The binder covers a surface of its target, an ASCH domain-containing protein from Actinomycetes, where the start of the chain and several strands and loops lie beside a helix near the C-terminus. The binder is an antibody Fv, numbered sequentially along each chain. All structures and binding outcomes here are predictions, with no measurement behind them.

Target sequence: MKALTIRQPWADAIAHQTKRLENRTWKTNYRGLVLIHAAAAPDRTAIVYGPRPDTRSAVIATARISDCHYSDDGRCCGPWGDENVYHWTLTDVSTLPEPVPCKGRLGLWTPAADIVTAVLEQEREAVR

Starting binder: VH: EVQLQQSGAELVRPGASVKLSCTASGFTITSYEIHWVKQRPEQGLEWIGRISLKEGDIRYAPKFQDKATITADTSSNTAYLQLSSLTSEDTAVYYCTRKLALNISALPYWGQGTTLTVSS VL: DIQMTQTTSSLSASLGDRVTISCRASQDIDNNLNWYQQKPDGTVKLLIYYTFILESGVPSRFSGSGSGTDYSLTISNLEQEDIATYFCQQNYGTHLTFGGGTKLEIK

Computed backbone of the complex, before any changes:
């Protein structure tokens, strides 16, 4: 299991809105469950309308990295894609009822066992 | 309460086909995929495959690709496992299962099992 | 597909013992490893998911550990109701696979 640290408001766009990709200058072969971690520092150049709790330094959602591809024009994944970068597509986004506080790291990082447990125990309580 | 109710025991002849059912309650099969698992007498568990109506796909273990057909009926909230060209190797208990959560693919929910006997 | 191997097919132990059951994957499965108990009546129960997380209602004498390709289930203070067959199962790949099982008996 990996985690990915994302600056606000982009982390909220995934957890609370329709953003289903991450724009990165590097590719990944990782496929599977990823913890969406909101960074301590925001992207101060970004404007995102709609629901924005602005949680920082915490895991706020889970998702699954389903694909990684290079996009020249940025249009292949809807309105959230940048041009001339890799698009990491996200599926099965599930927002945590309670953010799990922790420090972020660069890249795809391995979360500590207590963080994993706190996150997955919230996921298991969601019976439909 | 999440529950999976399976059809009753089947006694069939070699070369026939059979269709086993698994009716879900406490959830909808449009939201959670249904898995099928085989267990021959005195042997281990084998994953057959699963149907995901949410993802719109069906997956099979290679061993069962030409043996099993998994289908579902959303109006009855029921999944089906059809087994074709039956042989004595198909004599087993067949379970349907559901995963723990959307992003947790452990299998806490099991049906009671259906015993299939293939005998001449 | 990812093959799961439980090299010990049968194990005997005494009441009160600590028992360890091993499971090996044919590749790194990134802790995507679950443990199941099957009672003699055929009832299957999830014990542990994601290597070490205890399922609700499972006694704390059960624990799991491991990483990469090597995983273990530990039962401390063995009790009579622990007579069962134990299976590991991976969910890293798109096709789930089970280990061959380890039958636990009380001597």
């Amino acid at each position: 299991m990996k985690a990915l640290t994302i600056r606000q408001p982009w982390a909220d766009a995934i957890a609370h809105q329709t953003k289903r990709l991450e724009n990165r200058t590097w590719k990944t072969n990782y496929r599977g469950l990823v913890l969406i971690h909101a960074a301590a520092a925001p992207d101060r150049t970004a404007i995102v309308y709609g629901p924005r709790p602005d949680t920082r330094s915490a895991v706020i959602a889970t998702a699954r990295i389903s694909d990684c591809h290079y996009s020249d024009d940025g249009r292949c994944c809807g309105p959230w894609g940048d041009e001339n970068v890799y698009h990491w597509t996200l599926t099965d986004v599930s927002t945590l009822p309670e953010p799990v506080p922790c420090k972020g790291r660069l890249g795809l990082w391995t979360p500590a066992a207590d963080i994993v447990t706190a996150v997955l125990e919230q996921e298991r309580e969601a019976v439909r | 309460e999440v529950q999976l109710q399976q059809s009753g025991a089947e006694l069939v002849r070699p070369g026939a086909s059979v269709k086993l059912s698994c009716t879900a309650s406490g959830f909808t099969i449009t939201s959670y995929e249904i898995h099928w698992v085989k267990q021959r007498p005195e042997q281990g568990l084998e994953w057959i495959g699963r149907i995901s109506l949410k993802e719109g796909d069906i997956r099979y273990a290679p061993k069962f690709q030409d043996k099993a057909t998994i289908t579902a009926d959303t109006s009855s909230n029921t999944a089906y496992l059809q087994l074709s060209s039956l042989t004595s190797e198909d004599t087993a208990v067949y379970y349907c299962t559901r995963k723990l959560a959307l992003n947790i693919s452990a299998l806490p929910y099991w049906g009671q099992g259906t015993t299939l006997t293939v005998s001449s | 597909d990812i093959q799961m191997t439980q090299t010990t097919s049968s194990l005997s132990a005494s009441l009160g013992d600590r028992v360890t059951i091993s499971c090996r994957a044919s590749q790194d499965i990134d802790n995507n490893l679950n443990w199941y108990q099957q009672k003699p009546d055929g009832t299957v129960k999830l014990l542990i998911y994601y290597t070490f997380i205890l399922e609700s209602g499972v006694p704390s004498r059960f624990s799991g550990s491991g990483s990469g390709t090597d995983y273990s289930l530990t039962i401390s203070n063995l009790e009579q109701e622990d007579i069962a067959t134990y299976f590991c199962q991976q969910n890293y790949g798109t096709h789930l696979t089970f280990g061959g099982g380890t039958k636990l008996e009380i001597k």

At the outset, heavy-chain CDR-H3 reaches both the strands and the helix, while light-chain CDR-L2 lies along the helix. Each variant is made from, and compared with, the best design so far, called the parent. Binder residues carry a chain label, and unlabelled residues belong to the target.

The first variant has arginine in place of heavy-chain Phe27, which has no steady target contact, and aspartate in place of light-chain Glu55, which forms a salt bridge with Arg124. Grafting these onto the starting design is predicted to improve its grip, and the variant becomes the parent. The shorter acid keeps the bridge, and the arginine makes no lasting contact. The pose shifts, so that heavy-chain Asn103 hydrogen-bonds to Arg64 and heavy-chain Glu55 moves away from the like-charged Asp92. These indirect changes may explain the gain.

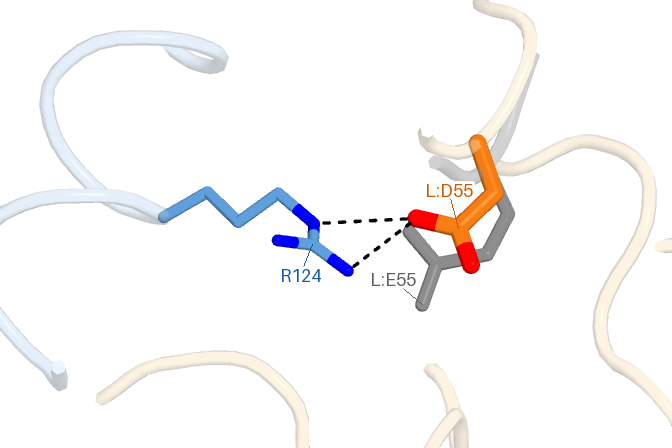
Aspartate in place of light-chain Glu55 beside Arg124, with the old side chain gray, the new one orange and target residues blue. The close-ups each come from a single predicted structure, whose polar contacts are dashed; only those that persist from model to model count as bonds in the text.

Next come aspartate in place of heavy-chain Leu100, histidine in place of heavy-chain Leu102 and arginine in place of light-chain Tyr50. The leucines rest on Arg124 and Asp92, respectively, and the tyrosine covers Met1, Val116 and Leu120 while hydrogen-bonding to the Met1 backbone. There is reason to expect much weaker binding, and the parent stays. No reliable pose emerges. Replacing three largely nonpolar contacts with polar groups plausibly removes too much packing.

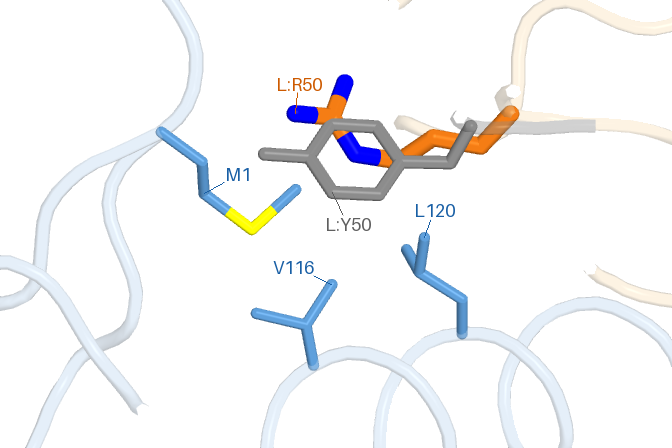
Arginine in place of light-chain Tyr50, with Met1, Val116 and Leu120.

Another variant restores phenylalanine in place of heavy-chain Arg27 and puts aspartate in place of both heavy-chain Ser105 and light-chain Asn32. None of the old residues touches the target consistently. This variant is predicted to bind more tightly and becomes the parent. In a shifted pose, heavy-chain Asp105 forms a salt bridge with Arg64, and light-chain Asp32 lies against Met1 and hydrogen-bonds to its backbone. The phenylalanine stays out of contact, so the two new polar anchors are the likely source of the gain.

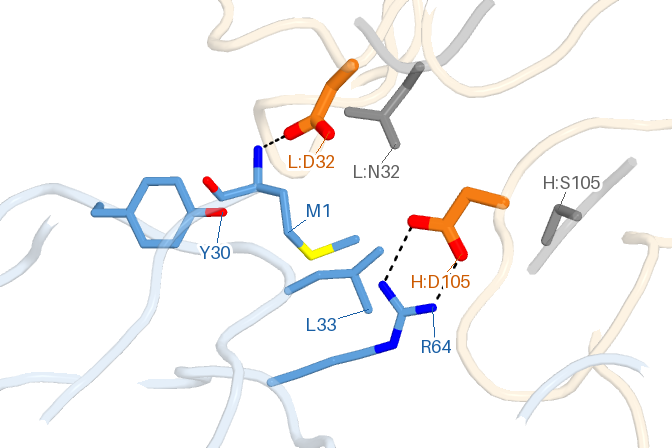
Aspartate in place of light-chain Asn32 and heavy-chain Ser105, with Met1, Tyr30, Leu33 and Arg64.

In CDR-H2, arginine goes in place of heavy-chain Lys54, which grazes Asp92, and asparagine in place of heavy-chain Glu55, which contacts Thr91 and Asp92 and again sets its charge near the latter. Tryptophan also goes in place of light-chain Leu96, which has no steady contact. The set is a predicted gain for binding and is carried forward. The arginine forms a salt bridge with Asp92, while the asparagine hydrogen-bonds to it and still touches Thr91. Exchanging repulsion for attraction probably helps, although an indirect contribution from the noncontacting tryptophan remains possible.

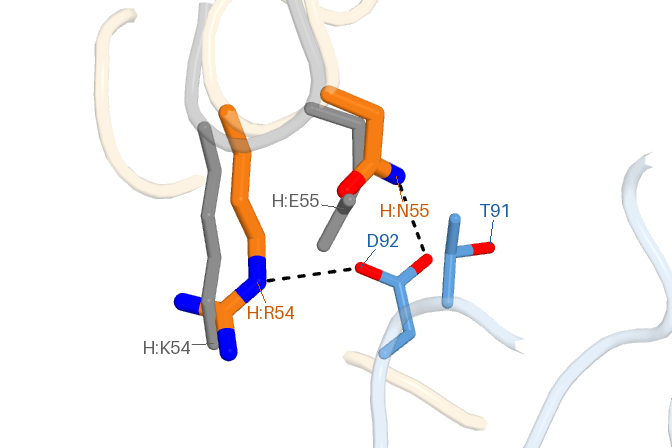
Asparagine in place of heavy-chain Glu55 and arginine in place of heavy-chain Lys54, with Thr91 and Asp92.

Heavy-chain Asn103 sits against Leu33 and hydrogen-bonds to Thr62, Arg64 and the Asp92 backbone. Light-chain Asp30 binds Met1, Lys2 and Thr110, and light-chain Tyr49, in the framework, hydrogen-bonds to Arg124. With glutamate, phenylalanine and arginine in their respective places, the complex is expected to form less readily, and the parent is kept. The pose shifts, the glutamate lies by Asp92 and the arginine by Arg124, and the phenylalanine gives up a salt bridge with Lys2 for packing. Like charges and lost hydrogen bonds are probable causes.

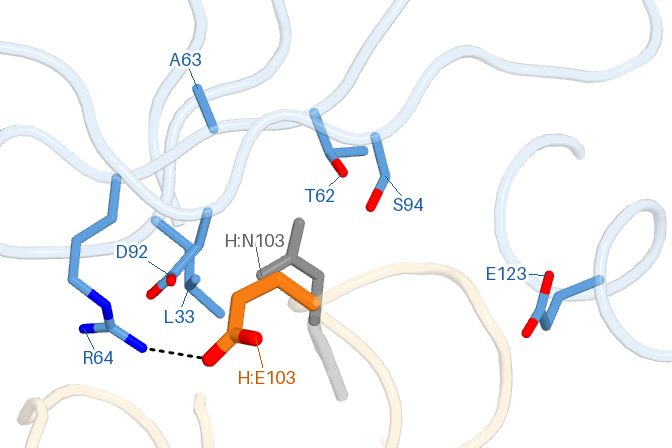
Glutamate in place of heavy-chain Asn103, with nearby residues including Thr62, Arg64 and Asp92.

A further variant has arginine in place of heavy-chain Tyr32, serine in place of light-chain Phe52 and valine in place of light-chain Leu54. The old residues only brush Val127, Ala113 and Arg124, respectively. In the model it binds less tightly than the parent and is set aside. The arginine hydrogen-bonds to the Arg128 backbone, the two smaller residues lose touch with the target, and heavy-chain Asn55 no longer hydrogen-bonds to Asp92. These modest changes do not clearly explain the loss.

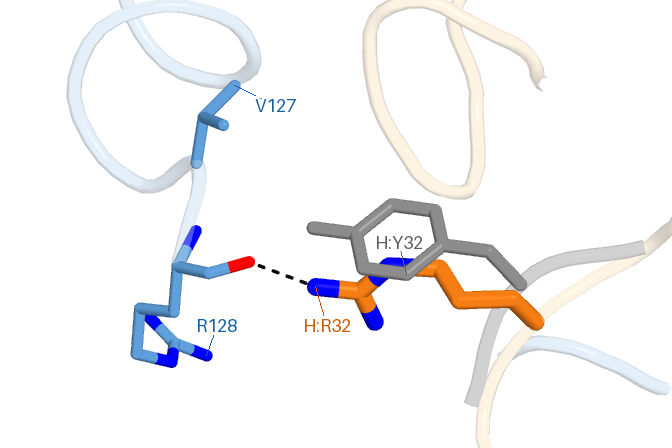
Arginine in place of heavy-chain Tyr32, with Val127 and Arg128.

Tryptophan in place of heavy-chain Tyr32, near Val127, is combined with phenylalanine in place of light-chain Tyr49, the partner of Arg124, and lysine in place of light-chain Tyr92, which lies on Lys2 and Tyr30. Adding these is predicted to loosen the parent's grip, and they are dropped. The tryptophan settles on Val127 and the phenylalanine on Leu120, but the Arg124 hydrogen bond is gone and the lysine finds no partner. A positive charge may be a poor substitute for a ring beside Lys2.

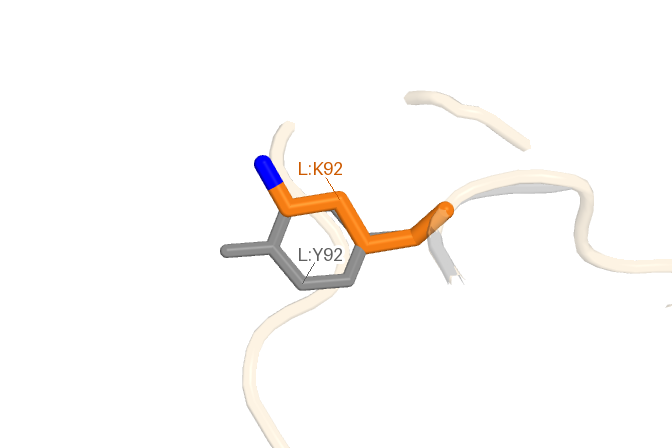
Lysine in place of light-chain Tyr92, with the parent overlaid on the new pose and no target residue near enough to draw.

Along the helix, heavy-chain Ala101 touches Val127, light-chain Tyr50 covers Ala113, Val116 and Leu120, and light-chain Ile53 meets Thr117 and Leu120. Glycine, arginine and leucine in their respective places are expected to make binding much weaker, so the parent stands. The leucine preserves its position's contacts, but the glycine leaves Val127 and the arginine reaches only Met1 and Leu120. Both variants with this arginine fare very poorly, suggesting that the nonpolar helix face prefers a ring to a charge.

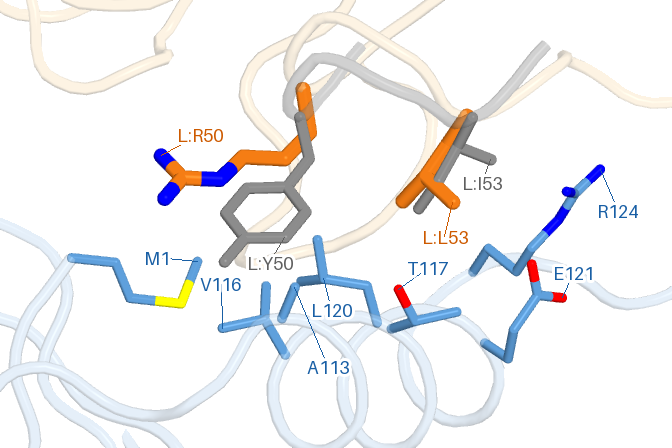
Arginine in place of light-chain Tyr50 and leucine in place of light-chain Ile53, with residues including Ala113, Val116, Thr117 and Leu120.

Within CDR-H3, arginine goes in place of heavy-chain Ile104, which lies against Glu123 and Arg124, and threonine in place of heavy-chain Asp105, which touches Leu33 and pairs with Arg64. This variant is predicted to bind far less tightly and is not kept. It has no dependable pose. Threonine cannot form the salt bridge, and a long cation may fit badly beside Arg124.

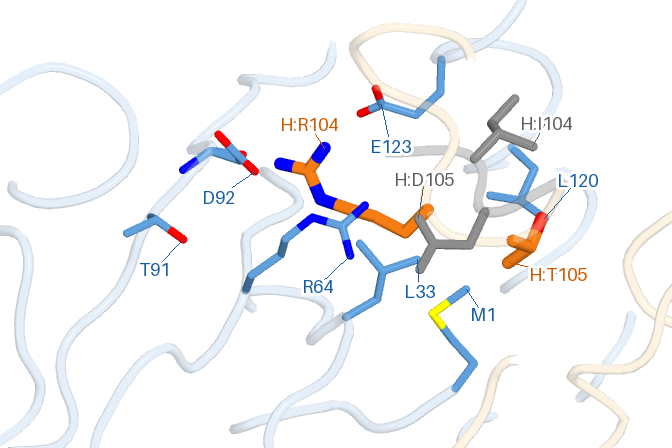
Arginine in place of heavy-chain Ile104 and threonine in place of heavy-chain Asp105, overlaid on the parent's pose, with residues including Leu33, Arg64 and Glu123.

Arginine in place of heavy-chain Tyr32, near Val127, returns with isoleucine in place of heavy-chain Asp105, the partner of Arg64, and histidine in place of light-chain Ile53, on Thr117 and Leu120. The combination is a large predicted loss for binding, leaving the parent unchanged. In a shifted pose, the arginine pairs with Glu125 and the histidine meets Leu120 and Glu121, but the isoleucine hardly reaches Arg64. Heavy-chain Arg54 also lets go of Asp92. The new salt bridge apparently cannot make up for those lost.

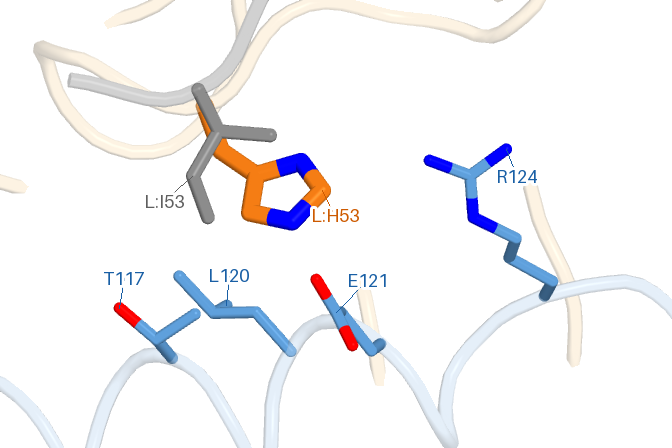
Histidine in place of light-chain Ile53, with Thr117, Leu120, Glu121 and Arg124.

Heavy-chain Lys99 holds a like charge near Arg64, heavy-chain Asp105 pairs with that arginine, and light-chain Ile53 rests on Thr117 and Leu120. If tryptophan, methionine and glutamate take their respective places, the complex is expected to form much less readily, and the parent remains. The model settles on no trustworthy pose. Any relief of repulsion is presumably outweighed by the missing salt bridge, the added bulk or a charge against Leu120.

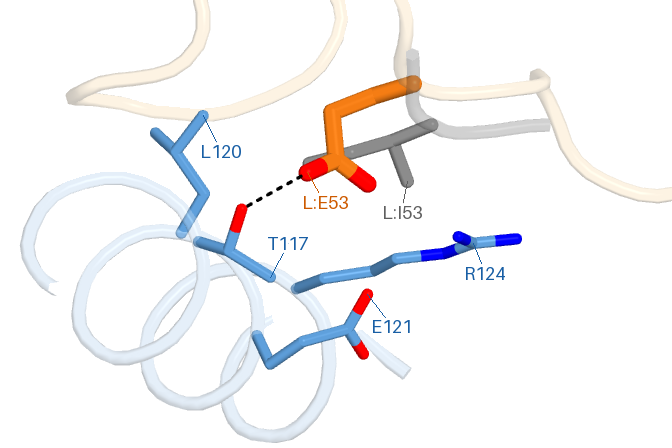
Glutamate in place of light-chain Ile53, with Thr117, Leu120, Glu121 and Arg124.

One variant pairs glutamate in place of heavy-chain Tyr32, at the edge of Val127, with histidine in place of light-chain Tyr49, which hydrogen-bonds to Arg124. Its computed binding is about as tight as that of the parent, which is retained. The glutamate makes no steady contact and the histidine leans on Leu120, suggesting that neither tyrosine is essential. Heavy-chain Asn55 and Asn103 also lose hydrogen bonds, to Asp92 and Arg64, so those losses alone need not weaken predicted binding.

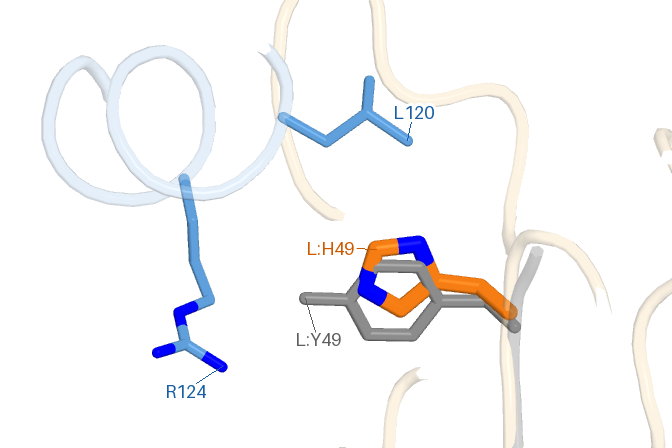
Histidine in place of light-chain Tyr49, with Leu120 and Arg124.

Phenylalanine then goes in place of heavy-chain Tyr32, near Val127, and isoleucine in place of heavy-chain Leu102, which touches Asp92 and hydrogen-bonds to Arg64 through its backbone. Glutamate goes in place of light-chain Asp32, on Met1. These conservative mutations are predicted to loosen the grip and are discarded. The phenylalanine packs against Val127 and the other two keep their contacts, though heavy-chain Asp105 slips off Leu33. The contacts offer no clear cause.

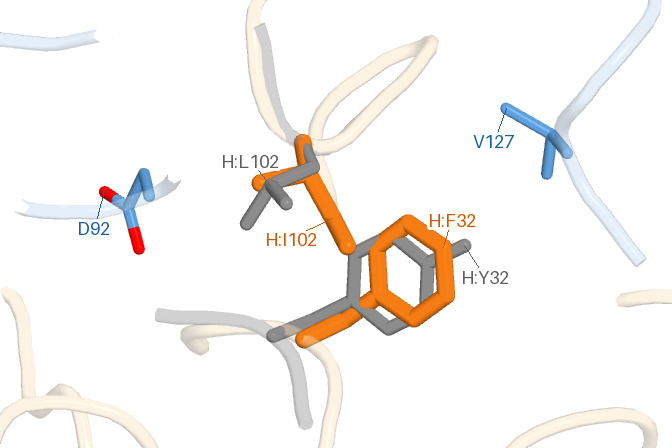
Isoleucine in place of heavy-chain Leu102 and phenylalanine in place of heavy-chain Tyr32, with Asp92 and Val127.

Heavy-chain Arg54 pairs with Asp92, heavy-chain Asn103 bonds to Thr62, Arg64 and Asp92, and light-chain Asp32 holds the Met1 backbone. Asparagine, glycine and leucine in their respective places are expected to weaken binding greatly, and the parent is kept. The pose shifts, leaving the asparagine without a partner, the glycine backbone bonded to Glu123 and the leucine against Gly32 and Leu33. Removing three polar anchors at once probably accounts for the result.

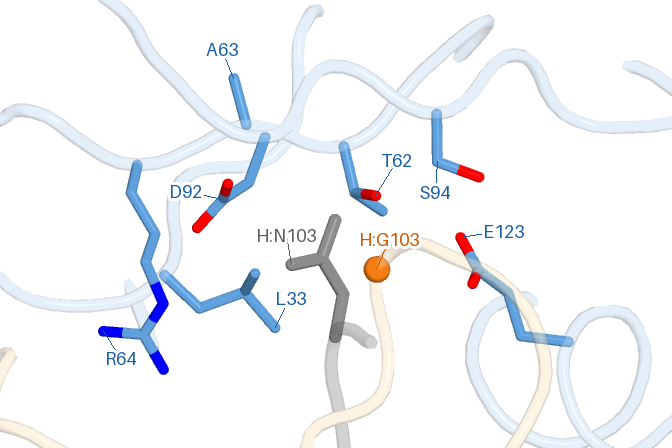
Glycine in place of heavy-chain Asn103, with residues including Leu33, Thr62, Arg64, Asp92 and Glu123.

Arginine in place of heavy-chain Lys99, near Arg64, is tested with phenylalanine in place of light-chain Asp32, which hydrogen-bonds to the Met1 backbone. By prediction, this variant should bind far less tightly, and it is not adopted. The like-charge pairing with Arg64 persists, and the ring lies on Met1 and Leu33 without the hydrogen bond. As with leucine there, nonpolar contact seems a poor replacement for the small acid.

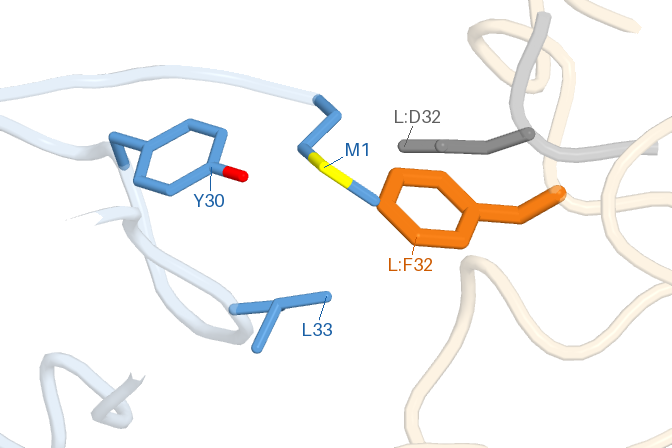
Phenylalanine in place of light-chain Asp32, with Met1, Tyr30 and Leu33.

Aspartate goes in place of both heavy-chain Arg54, the partner of Asp92, and heavy-chain Arg59, which skims Arg31, with phenylalanine in place of light-chain Ile29, which skims Met1. The result is a large predicted loss, and the parent stays. The pose shifts, and heavy-chain Asp54 pairs with Arg128 but lies close to Asp92, while the other new residues make no steady contact. Turning attraction to Asp92 into repulsion is the likeliest cause.

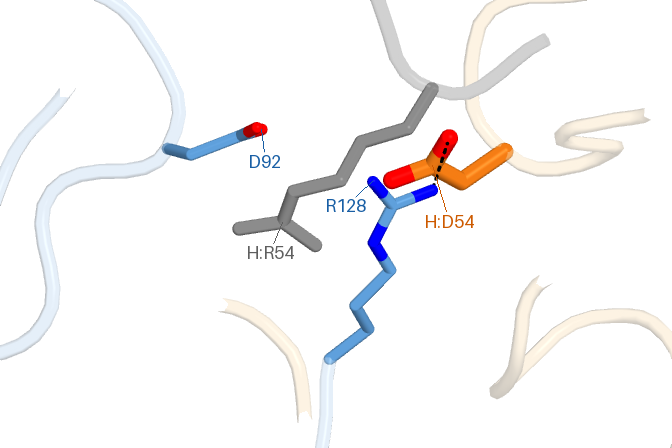
Aspartate in place of heavy-chain Arg54, with Asp92 and Arg128.

The best design overall is the fourth variant, which has a confidently modelled interface and is predicted to bind far better than the start. It carries heavy-chain Arg54, Asn55 and Asp105, and light-chain Asp32, Asp55 and Trp96.

Final binder: VH: EVQLQQSGAELVRPGASVKLSCTASGFTITSYEIHWVKQRPEQGLEWIGRISLRNGDIRYAPKFQDKATITADTSSNTAYLQLSSLTSEDTAVYYCTRKLALNIDALPYWGQGTTLTVSS VL: DIQMTQTTSSLSASLGDRVTISCRASQDIDNDLNWYQQKPDGTVKLLIYYTFILDSGVPSRFSGSGSGTDYSLTISNLEQEDIATYFCQQNYGTHWTFGGGTKLEIK

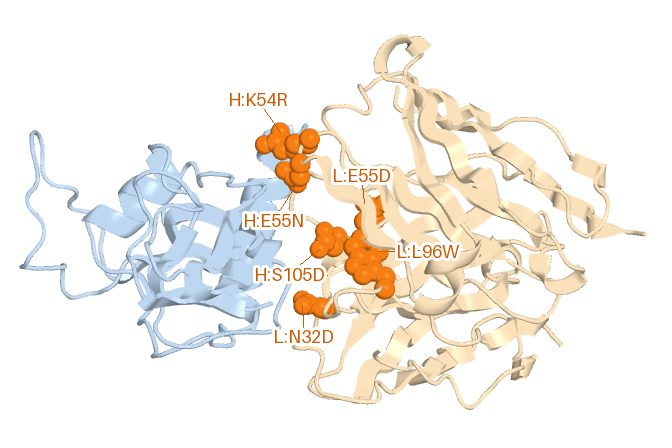
The final complex, with the target pale blue, the binder pale orange and side chains that differ from the start as orange spheres.

Because mutations always arrive in groups, the preference at any single position is an inference. On the strands and loops, the predictions favor complementary polar groups: arginine at heavy-chain 54 and a neutral amide at heavy-chain 55 for Asp92, asparagine at heavy-chain 103 for Thr62, Arg64 and the Asp92 backbone, and aspartate at heavy-chain 105 for Arg64. Around Met1 and Lys2 they favor aspartates at light-chain 30 and 32 and an aromatic ring at light-chain 92. Along the helix they favor uncharged packing from light-chain Tyr50 and Ile53 and heavy-chain Ile104, while heavy-chain 32 and light-chain 49 tolerate some change. They disfavor further acids beside Asp92, cations beside Arg124, charges on the Val116 and Leu120 patch, and nonpolar replacements for the anchoring aspartates.